# Mutating a minibinder against a Streptomyces PASTA domain-containing protein

The target was a PASTA domain-containing protein from Streptomyces, possibly just one domain of it.

Target sequence: MKEAVEKDLGFSVRDATDLGRTVDLQHAELWRACLTREGAGTDSIDFGAVPRGETCPSHWNAHVPTPKTPDLIGKDFDKSYTQLLKKGYNSRFIDVFYGGPGIVDQQEISRVHGEICSQSPKPGEPYDPTENVALHVAIGKCPSV

Starting binder: MFKLRRFKFENPFYEKISSEKVDKDELNSIIKSIEIEEYSRGSRPEDFNIYDKKSGILYGVTEI

The predicted pose of the binder on its target:
């Protein structure tokens, strides 16, 4: 029903920059609209947005330096996950493992607590919008090497 | 279009061994070839995870 209503209004929210991020509508409050243009469909509008901590560009697809993957190893999951979202990562493209083999359901992320033991991509890797982030969170302390 | 991730257990963690974009036909073909032992649904009906106990590969599927 919400998807049908949004289609009837004919709008989309896109990354205003050349980074190619998929705007996380589940956390839309972390983004701000900067630009508008005619959308692909009749009577449709595209909103160009950036994360609230970023400066609005003056034009669509403005170049920004490719960010590097942050170093999250050894840090608190809740704070790190929130910081990823604030940097424009999409929650649906973050795979979280919590004490077991399964990927945590997005609806259950609030129950995940602990230290990040492993991440993919590695710290310092350039941002890639086609890649998911994978985070491994211990129940308790991370396994010793 | 879907992001298809494959993970394999490399003690002590599941490590991503591949990631690719696939359309629905490609996805269905790949899933058909899997002897599924476990299946879990994501928060959206189009998102899900599949565990193949025979190969030990965990698949993550997200619609994009």

Every structure and binding verdict here came from computational prediction, not from measurement.

## 1. Tyr14Asn

Binder Tyr14, on strand 2, rested against target Phe97 and Pro101 and made a backbone hydrogen bond to His136. So here's the deal with Tyr14Asn: it was predicted to bind far worse than the starting design. No reliable pose emerged. Asparagine can offer the same backbone bond, so the missing aromatic ring was the likely problem.

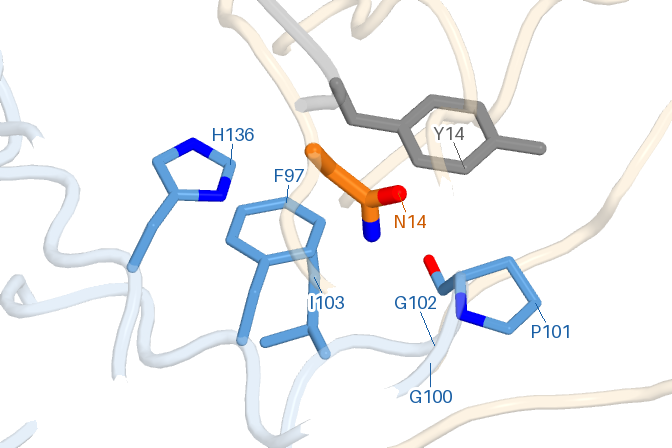
Tyr14Asn overlaid on the earlier pose, with the old side chain gray, the new one orange, and target residues including Phe97, Pro101 and His136 blue. Throughout, dashed lines are the polar contacts of just the one model drawn; only those that persist from model to model count as bonds in the text.

## 2. Phe13Leu

Next door, binder Phe13 lay against target Cys117, Ser118, His136 and Pro143. With Phe13Leu, predicted affinity worsened sharply. The mutant could not be placed with confidence. Leucine is still hydrophobic, which suggested that this patch cared about shape and preferred a flat ring.

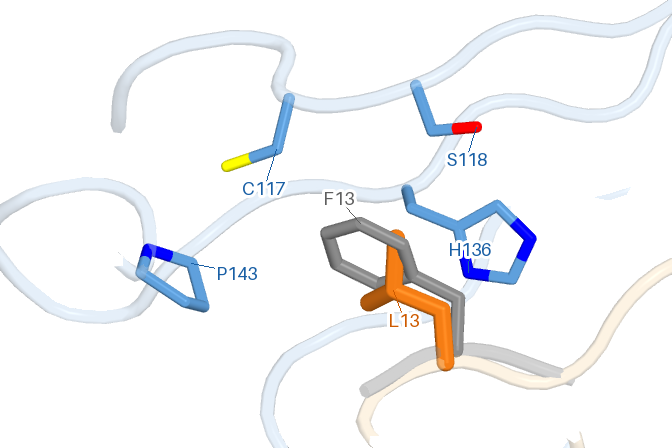
Phe13Leu superimposed on the earlier pose, beside target Cys117, Ser118, His136 and Pro143.

## 3. Asn49Leu

Binder Asn49, on strand 4, touched target Ile103. Compared with the incumbent, still the starting design, Asn49Leu showed a large loss of predicted affinity. Its binding mode was uncertain. Leucine beside isoleucine sounds reasonable, but the amide may have supported the binder's local structure, or the bulkier side chain may not have fitted.

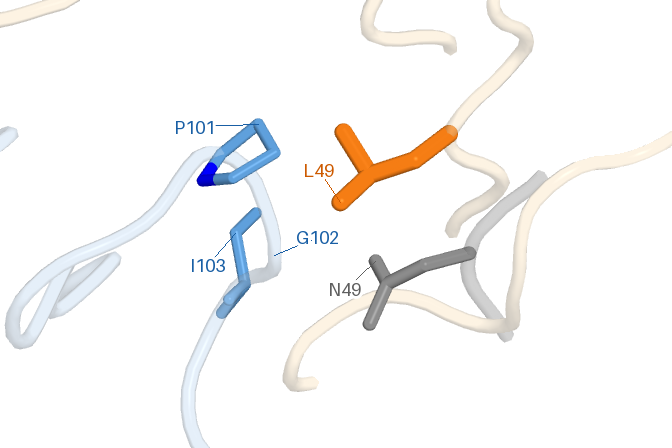
Asn49Leu near target Pro101, Gly102 and Ile103.

## 4. Lys3Arg

On strand 1, binder Lys3 leaned on target Phe93 and Thr130 and hydrogen-bonded to Asn132 and the Pro129 backbone. The Lys3Arg mutant was predicted to bind better, and it became the incumbent.

Arg3 kept both hydrogen bonds, added one to the target's Thr130 backbone, and traded contact with Phe93 for Glu131. Arginine's broad guanidinium group can donate hydrogen bonds in several directions, which probably suited this polar loop.

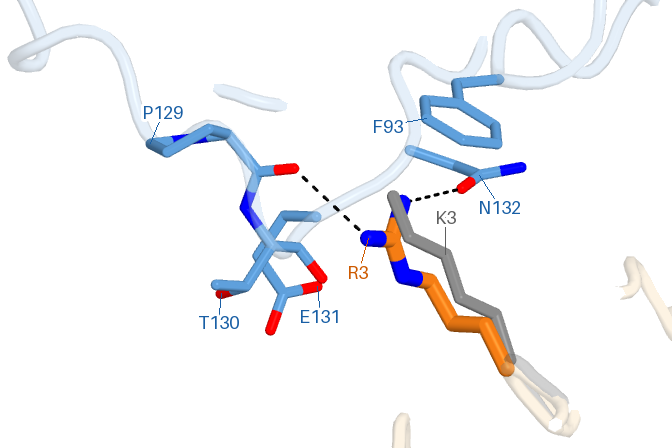
Lys3Arg with target Phe93 and the loop from Pro129 to Asn132.

## 5. Lys16Tyr

Binder Lys16, on strand 2, formed a salt bridge with target Glu131 and a hydrogen bond to the Asn132 backbone. Computed affinity after Lys16Tyr: much worse. There was no trustworthy pose to inspect, but replacing a flexible cation with a neutral ring presumably cost the pairing with Glu131.

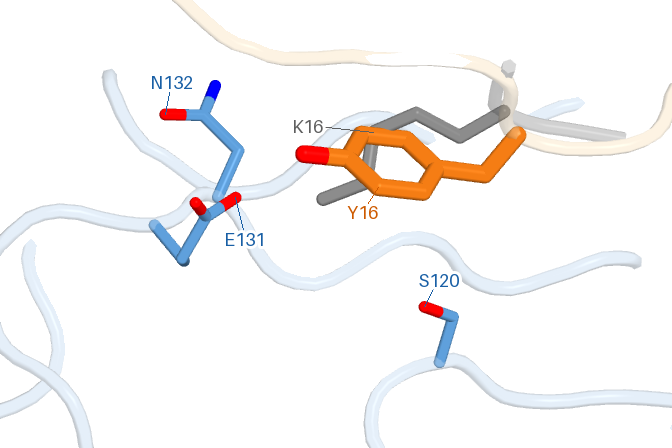
Lys16Tyr laid onto the earlier pose, near target Ser120, Glu131 and Asn132.

## 6. Ser33Lys

Ser33 sat in the binder's helix and had no lasting contact with the target. Relative to the incumbent, the binder carrying Ser33Lys showed a steep drop in predicted affinity. No convincing complex was found, and the contacts did not explain why. An effect on the binder's own fold was one possibility.

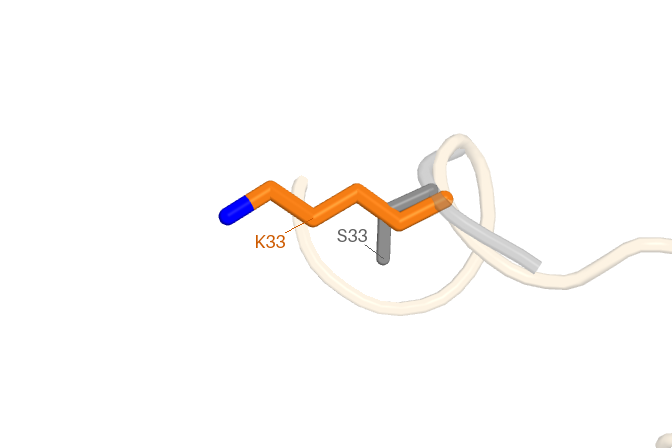
Ser33Lys overlaid on the earlier pose, with no target residue close enough to draw.

## 7. Arg44Pro

Binder Arg44, in a loop, lay against target Arg92, putting two positive charges close together. Here's how Arg44Pro went: it was expected to bind far worse. Its placement was unresolved. Any relief from repulsion was apparently outweighed, perhaps because proline removed the long side chain's packing and constrained the loop's backbone.

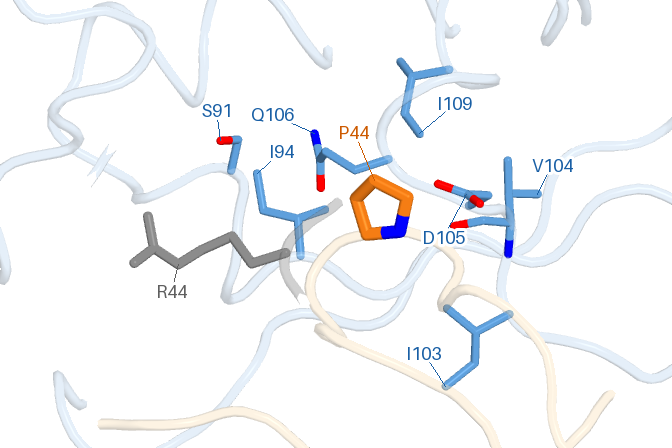
Arg44Pro on the earlier pose, with target residues including Ser91, Ile94 and Gln106.

## 8. Tyr14Trp

Binder Tyr14 still covered target Phe97 and Pro101, with its backbone bonded to His136. With Tyr14Trp, predicted affinity improved, and the mutation joined Lys3Arg in the incumbent.

Trp14 retained the Phe97 contact and the backbone bond. Pro101 dropped out of its contacts in this model, and binder Phe7 lost touch with target Ile103, so the gain did not come from new partners. Together with the asparagine result, this suggested that a broad aromatic face against Phe97 was what mattered.

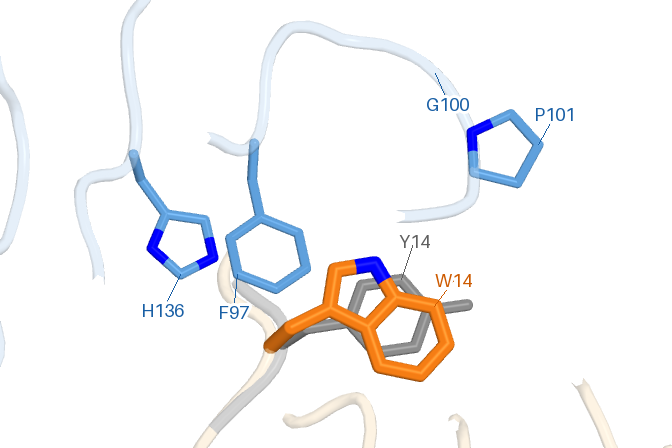
Tyr14Trp beside target Phe97, Gly100, Pro101 and His136.

## 9. Glu63His

Binder Glu63, on strand 5, used its backbone to hydrogen-bond to target Arg92. Against the incumbent, Glu63His showed a loss of modelled affinity. The bond survived, so direct contacts gave no explanation. Glutamate's negative charge may have helped at longer range near the positive Arg92.

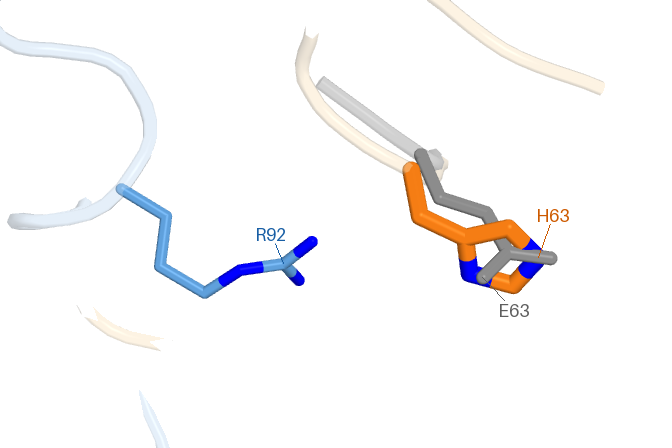
Glu63His next to target Arg92.

## 10. Phe7Leu

Binder Phe7, on strand 1, pressed against target Asp95 and Phe97. The deal with Phe7Leu was that it was predicted to bind far worse. The modelling settled on no dependable arrangement. Leucine probably lacked the reach and flat surface needed to cover this target strand.

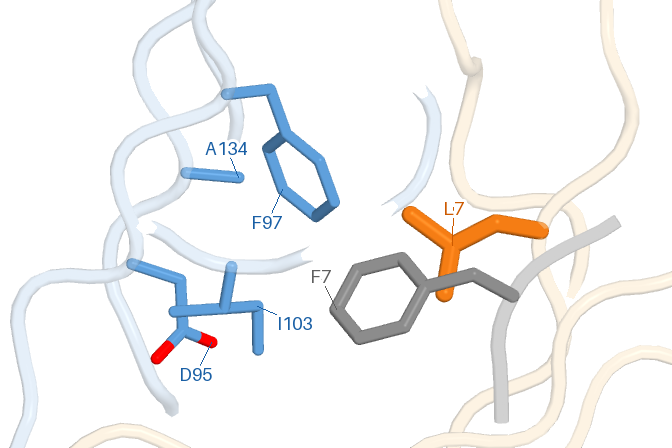
Phe7Leu among target Asp95, Phe97, Ile103 and Ala134.

## 11. Lys24Glu

Lys24, in the binder's helix, had no consistent target partner. Predicted affinity after the Lys24Glu charge reversal: improved. It was carried forward with Lys3Arg and Tyr14Trp.

Glu24 had no consistent partner either, but binder Arg3 rearranged. It gained salt bridges to target Asp128 and Glu131 and a hydrogen bond to Thr130, while giving up its Thr130 packing and its bonds to Pro129 and Asn132. Any benefit was presumably indirect, perhaps through overall charge or helix stability.

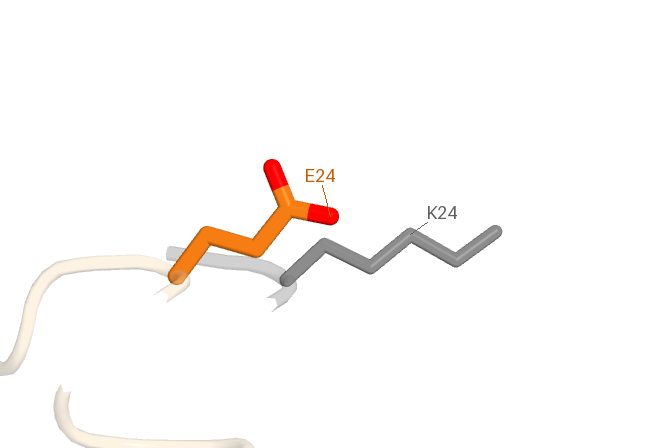
Lys24Glu, with no target residue near enough to be shown.

## 12. Arg3Met

Binder Arg3 now paired with target Asp128 and Glu131 and hydrogen-bonded to Thr130. In comparison with the incumbent, Arg3Met showed a large loss of computed affinity.

Methionine nestled against target Phe93, Thr130, Glu131 and Asn132 but made no polar bonds. Other contacts shifted too: binder Trp14 lost target Pro101, which it had regained in the incumbent, while binder Phe7 picked up Asp95 and Ile103. Packing alone seemed a poor substitute for a positive hydrogen-bond donor at this acidic loop.

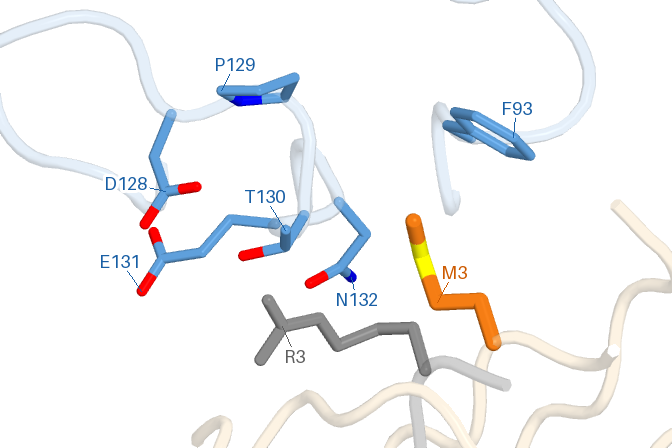
Arg3Met with target Phe93 and the loop from Asp128 to Asn132.

## 13. Arg5Met

Binder Arg5, on strand 1, made a salt bridge to target Asp95 and both touched and hydrogen-bonded to Asn132. As for Arg5Met, it was predicted to bind far worse. No credible pose came back. Methionine keeps a long, flexible chain, so the likely loss was the charged tip that served both partners.

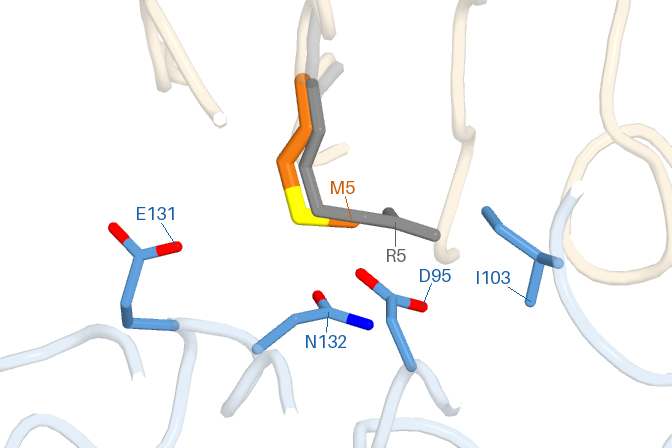
Arg5Met superimposed on the earlier pose, near target Asp95, Ile103, Glu131 and Asn132.

## 14. Phe13Val

The ring of binder Phe13 spanned target Cys117, Ser118, His136 and Pro143. With Phe13Val, modelled affinity worsened. Valine reached only His136, and neighbouring binder Pro12 lost target Pro143, consistent with an underfilled patch. The setback was milder than with the larger leucine, possibly because beta-branched valine suits a strand.

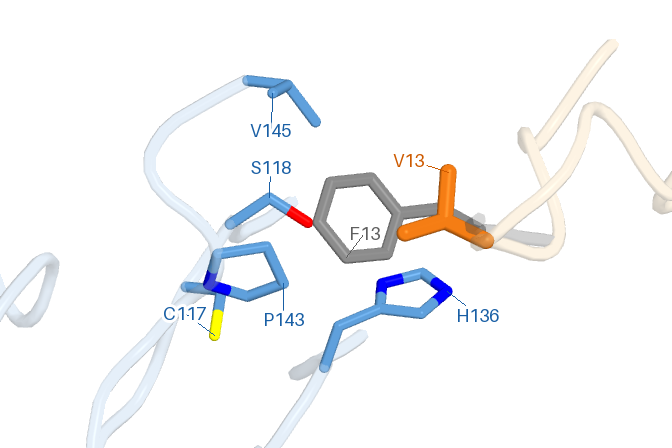
Phe13Val beside target Cys117, Ser118, His136, Pro143 and Val145.

## 15. Leu58Ile

Binder Leu58, on strand 5, contacted target Phe97, Gly102 and Ile103. Compared with the incumbent, Leu58Ile showed essentially no change in predicted affinity, and it was not kept. Isoleucine held on to Gly102 and Ile103 and exchanged Phe97 for Pro101, apparently an even trade between hydrophobic side chains of equal size.

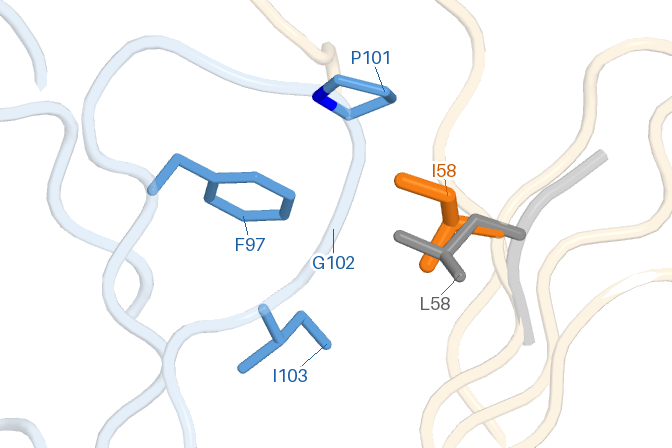
Leu58Ile with target Phe97, Pro101, Gly102 and Ile103.

## 16. Gly60Trp

Further along strand 5, binder Gly60 only grazed target Ile103. Here's the story with Gly60Trp: it was expected to bind far worse. The complex could not be modelled confidently. Having no side chain here may have let the two proteins approach closely, leaving no room for an indole ring.

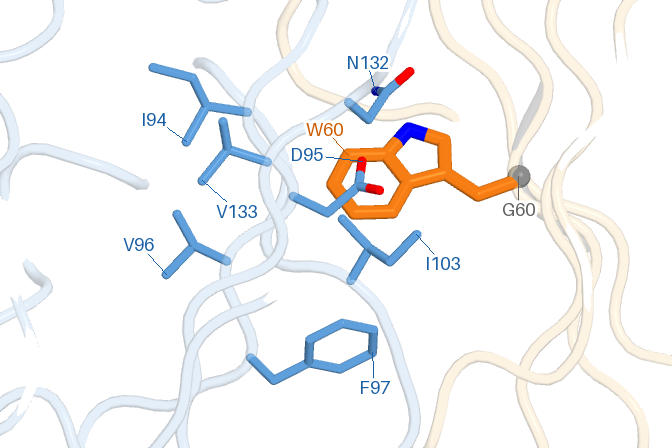
Gly60Trp laid onto the earlier pose, with target residues including Asp95, Phe97, Ile103 and Asn132.

## 17. Leu58Trp

Binder Leu58 remained seated against target Phe97, Gly102 and Ile103. Predicted affinity after Leu58Trp: worse. Tryptophan kept Gly102 and Ile103 but lost Phe97, while binder Phe7 gained target Ala134. Isoleucine had also lost Phe97 without penalty, so excess bulk, or the lack of a compensating Pro101 contact, was the likelier cause.

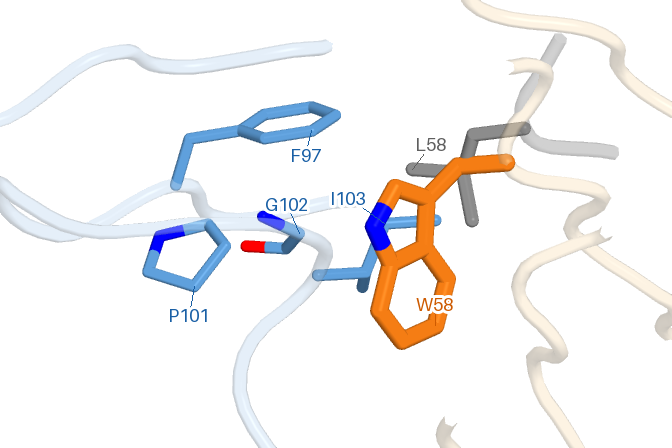
Leu58Trp near target Phe97, Pro101, Gly102 and Ile103.

## 18. Glu46Lys

Glu46, in a binder loop, made no persistent target contact. Next to the incumbent, the binder carrying Glu46Lys showed about the same computed affinity, so Glu46 stayed.

Lys46 found no regular partner either. Binder Arg3, however, reverted to its earlier arrangement, dropping the salt bridges to target Asp128 and Glu131 and regaining bonds to Pro129 and Asn132. That this carried no apparent cost cast doubt on those salt bridges as the explanation for the Lys24Glu gain.

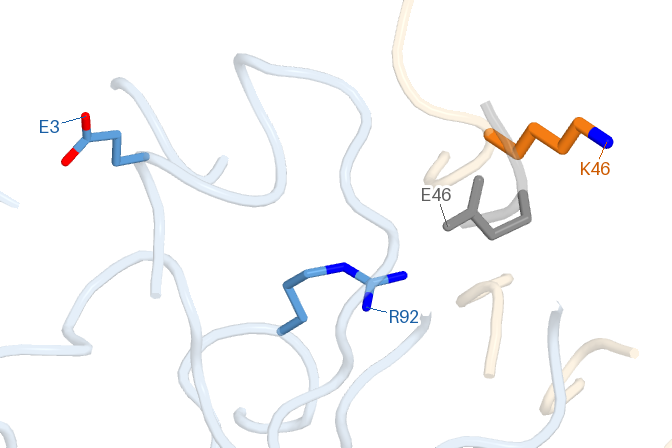
Glu46Lys with target Glu3 and Arg92.

## 19. Phe13Ser

Binder Phe13 still bridged target Cys117, Ser118, His136 and Pro143. The Phe13Ser mutant was predicted to bind far worse. The binder shifted on the target, Ser13 held no stable contact, and binder Lys16 lost its bond to the target's Asn132 backbone. The ring probably helped fix the binder's position, which a small polar side chain could not do.

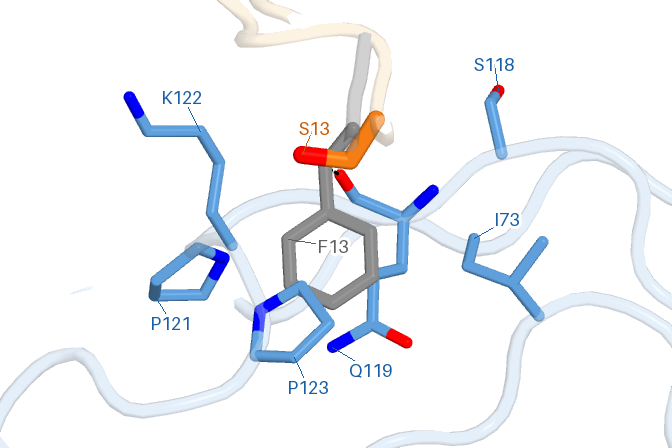
Phe13Ser with the old binder laid onto the new pose, near target residues including Ser118, Gln119 and Pro121.

## The best design and what this target wants

The best design was mutant 11, carrying Lys3Arg, Tyr14Trp and Lys24Glu. It was predicted to bind far better than the start, with a confidently modelled interface.

Final binder: MFRLRRFKFENPFWEKISSEKVDEDELNSIIKSIEIEEYSRGSRPEDFNIYDKKSGILYGVTEI

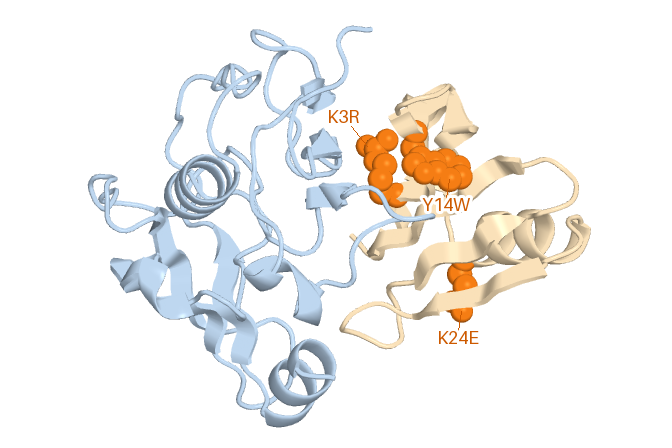
The final complex, with the target pale blue, the binder pale orange, and the Lys3Arg, Tyr14Trp and Lys24Glu side chains as orange spheres.

The predictions favored aromatic binder residues over the target's strands: Phe7 and Trp14 against Phe97, and Phe13 across Cys117, Ser118, His136 and nearby Pro143. Alongside them, they favored long, positive side chains: binder Arg3 at the target's Asp128 to Asn132 loop, Arg5 at Asp95, and Lys16 at Glu131.

Near target Ile103, the preferred binder residues were leucine or isoleucine at 58, asparagine at 49 and glycine at 60. Near target Arg92, binder Arg44 and Glu63 each beat the one alternative tried. Glutamate was favored at binder position 24, for unclear reasons.

The predictions argued against shrinking the aromatics, neutralizing those positive side chains, adding bulk near target Ile103, or putting proline at binder position 44. They also disfavored lysine at binder position 33, so a position without target contacts was not automatically safe to mutate.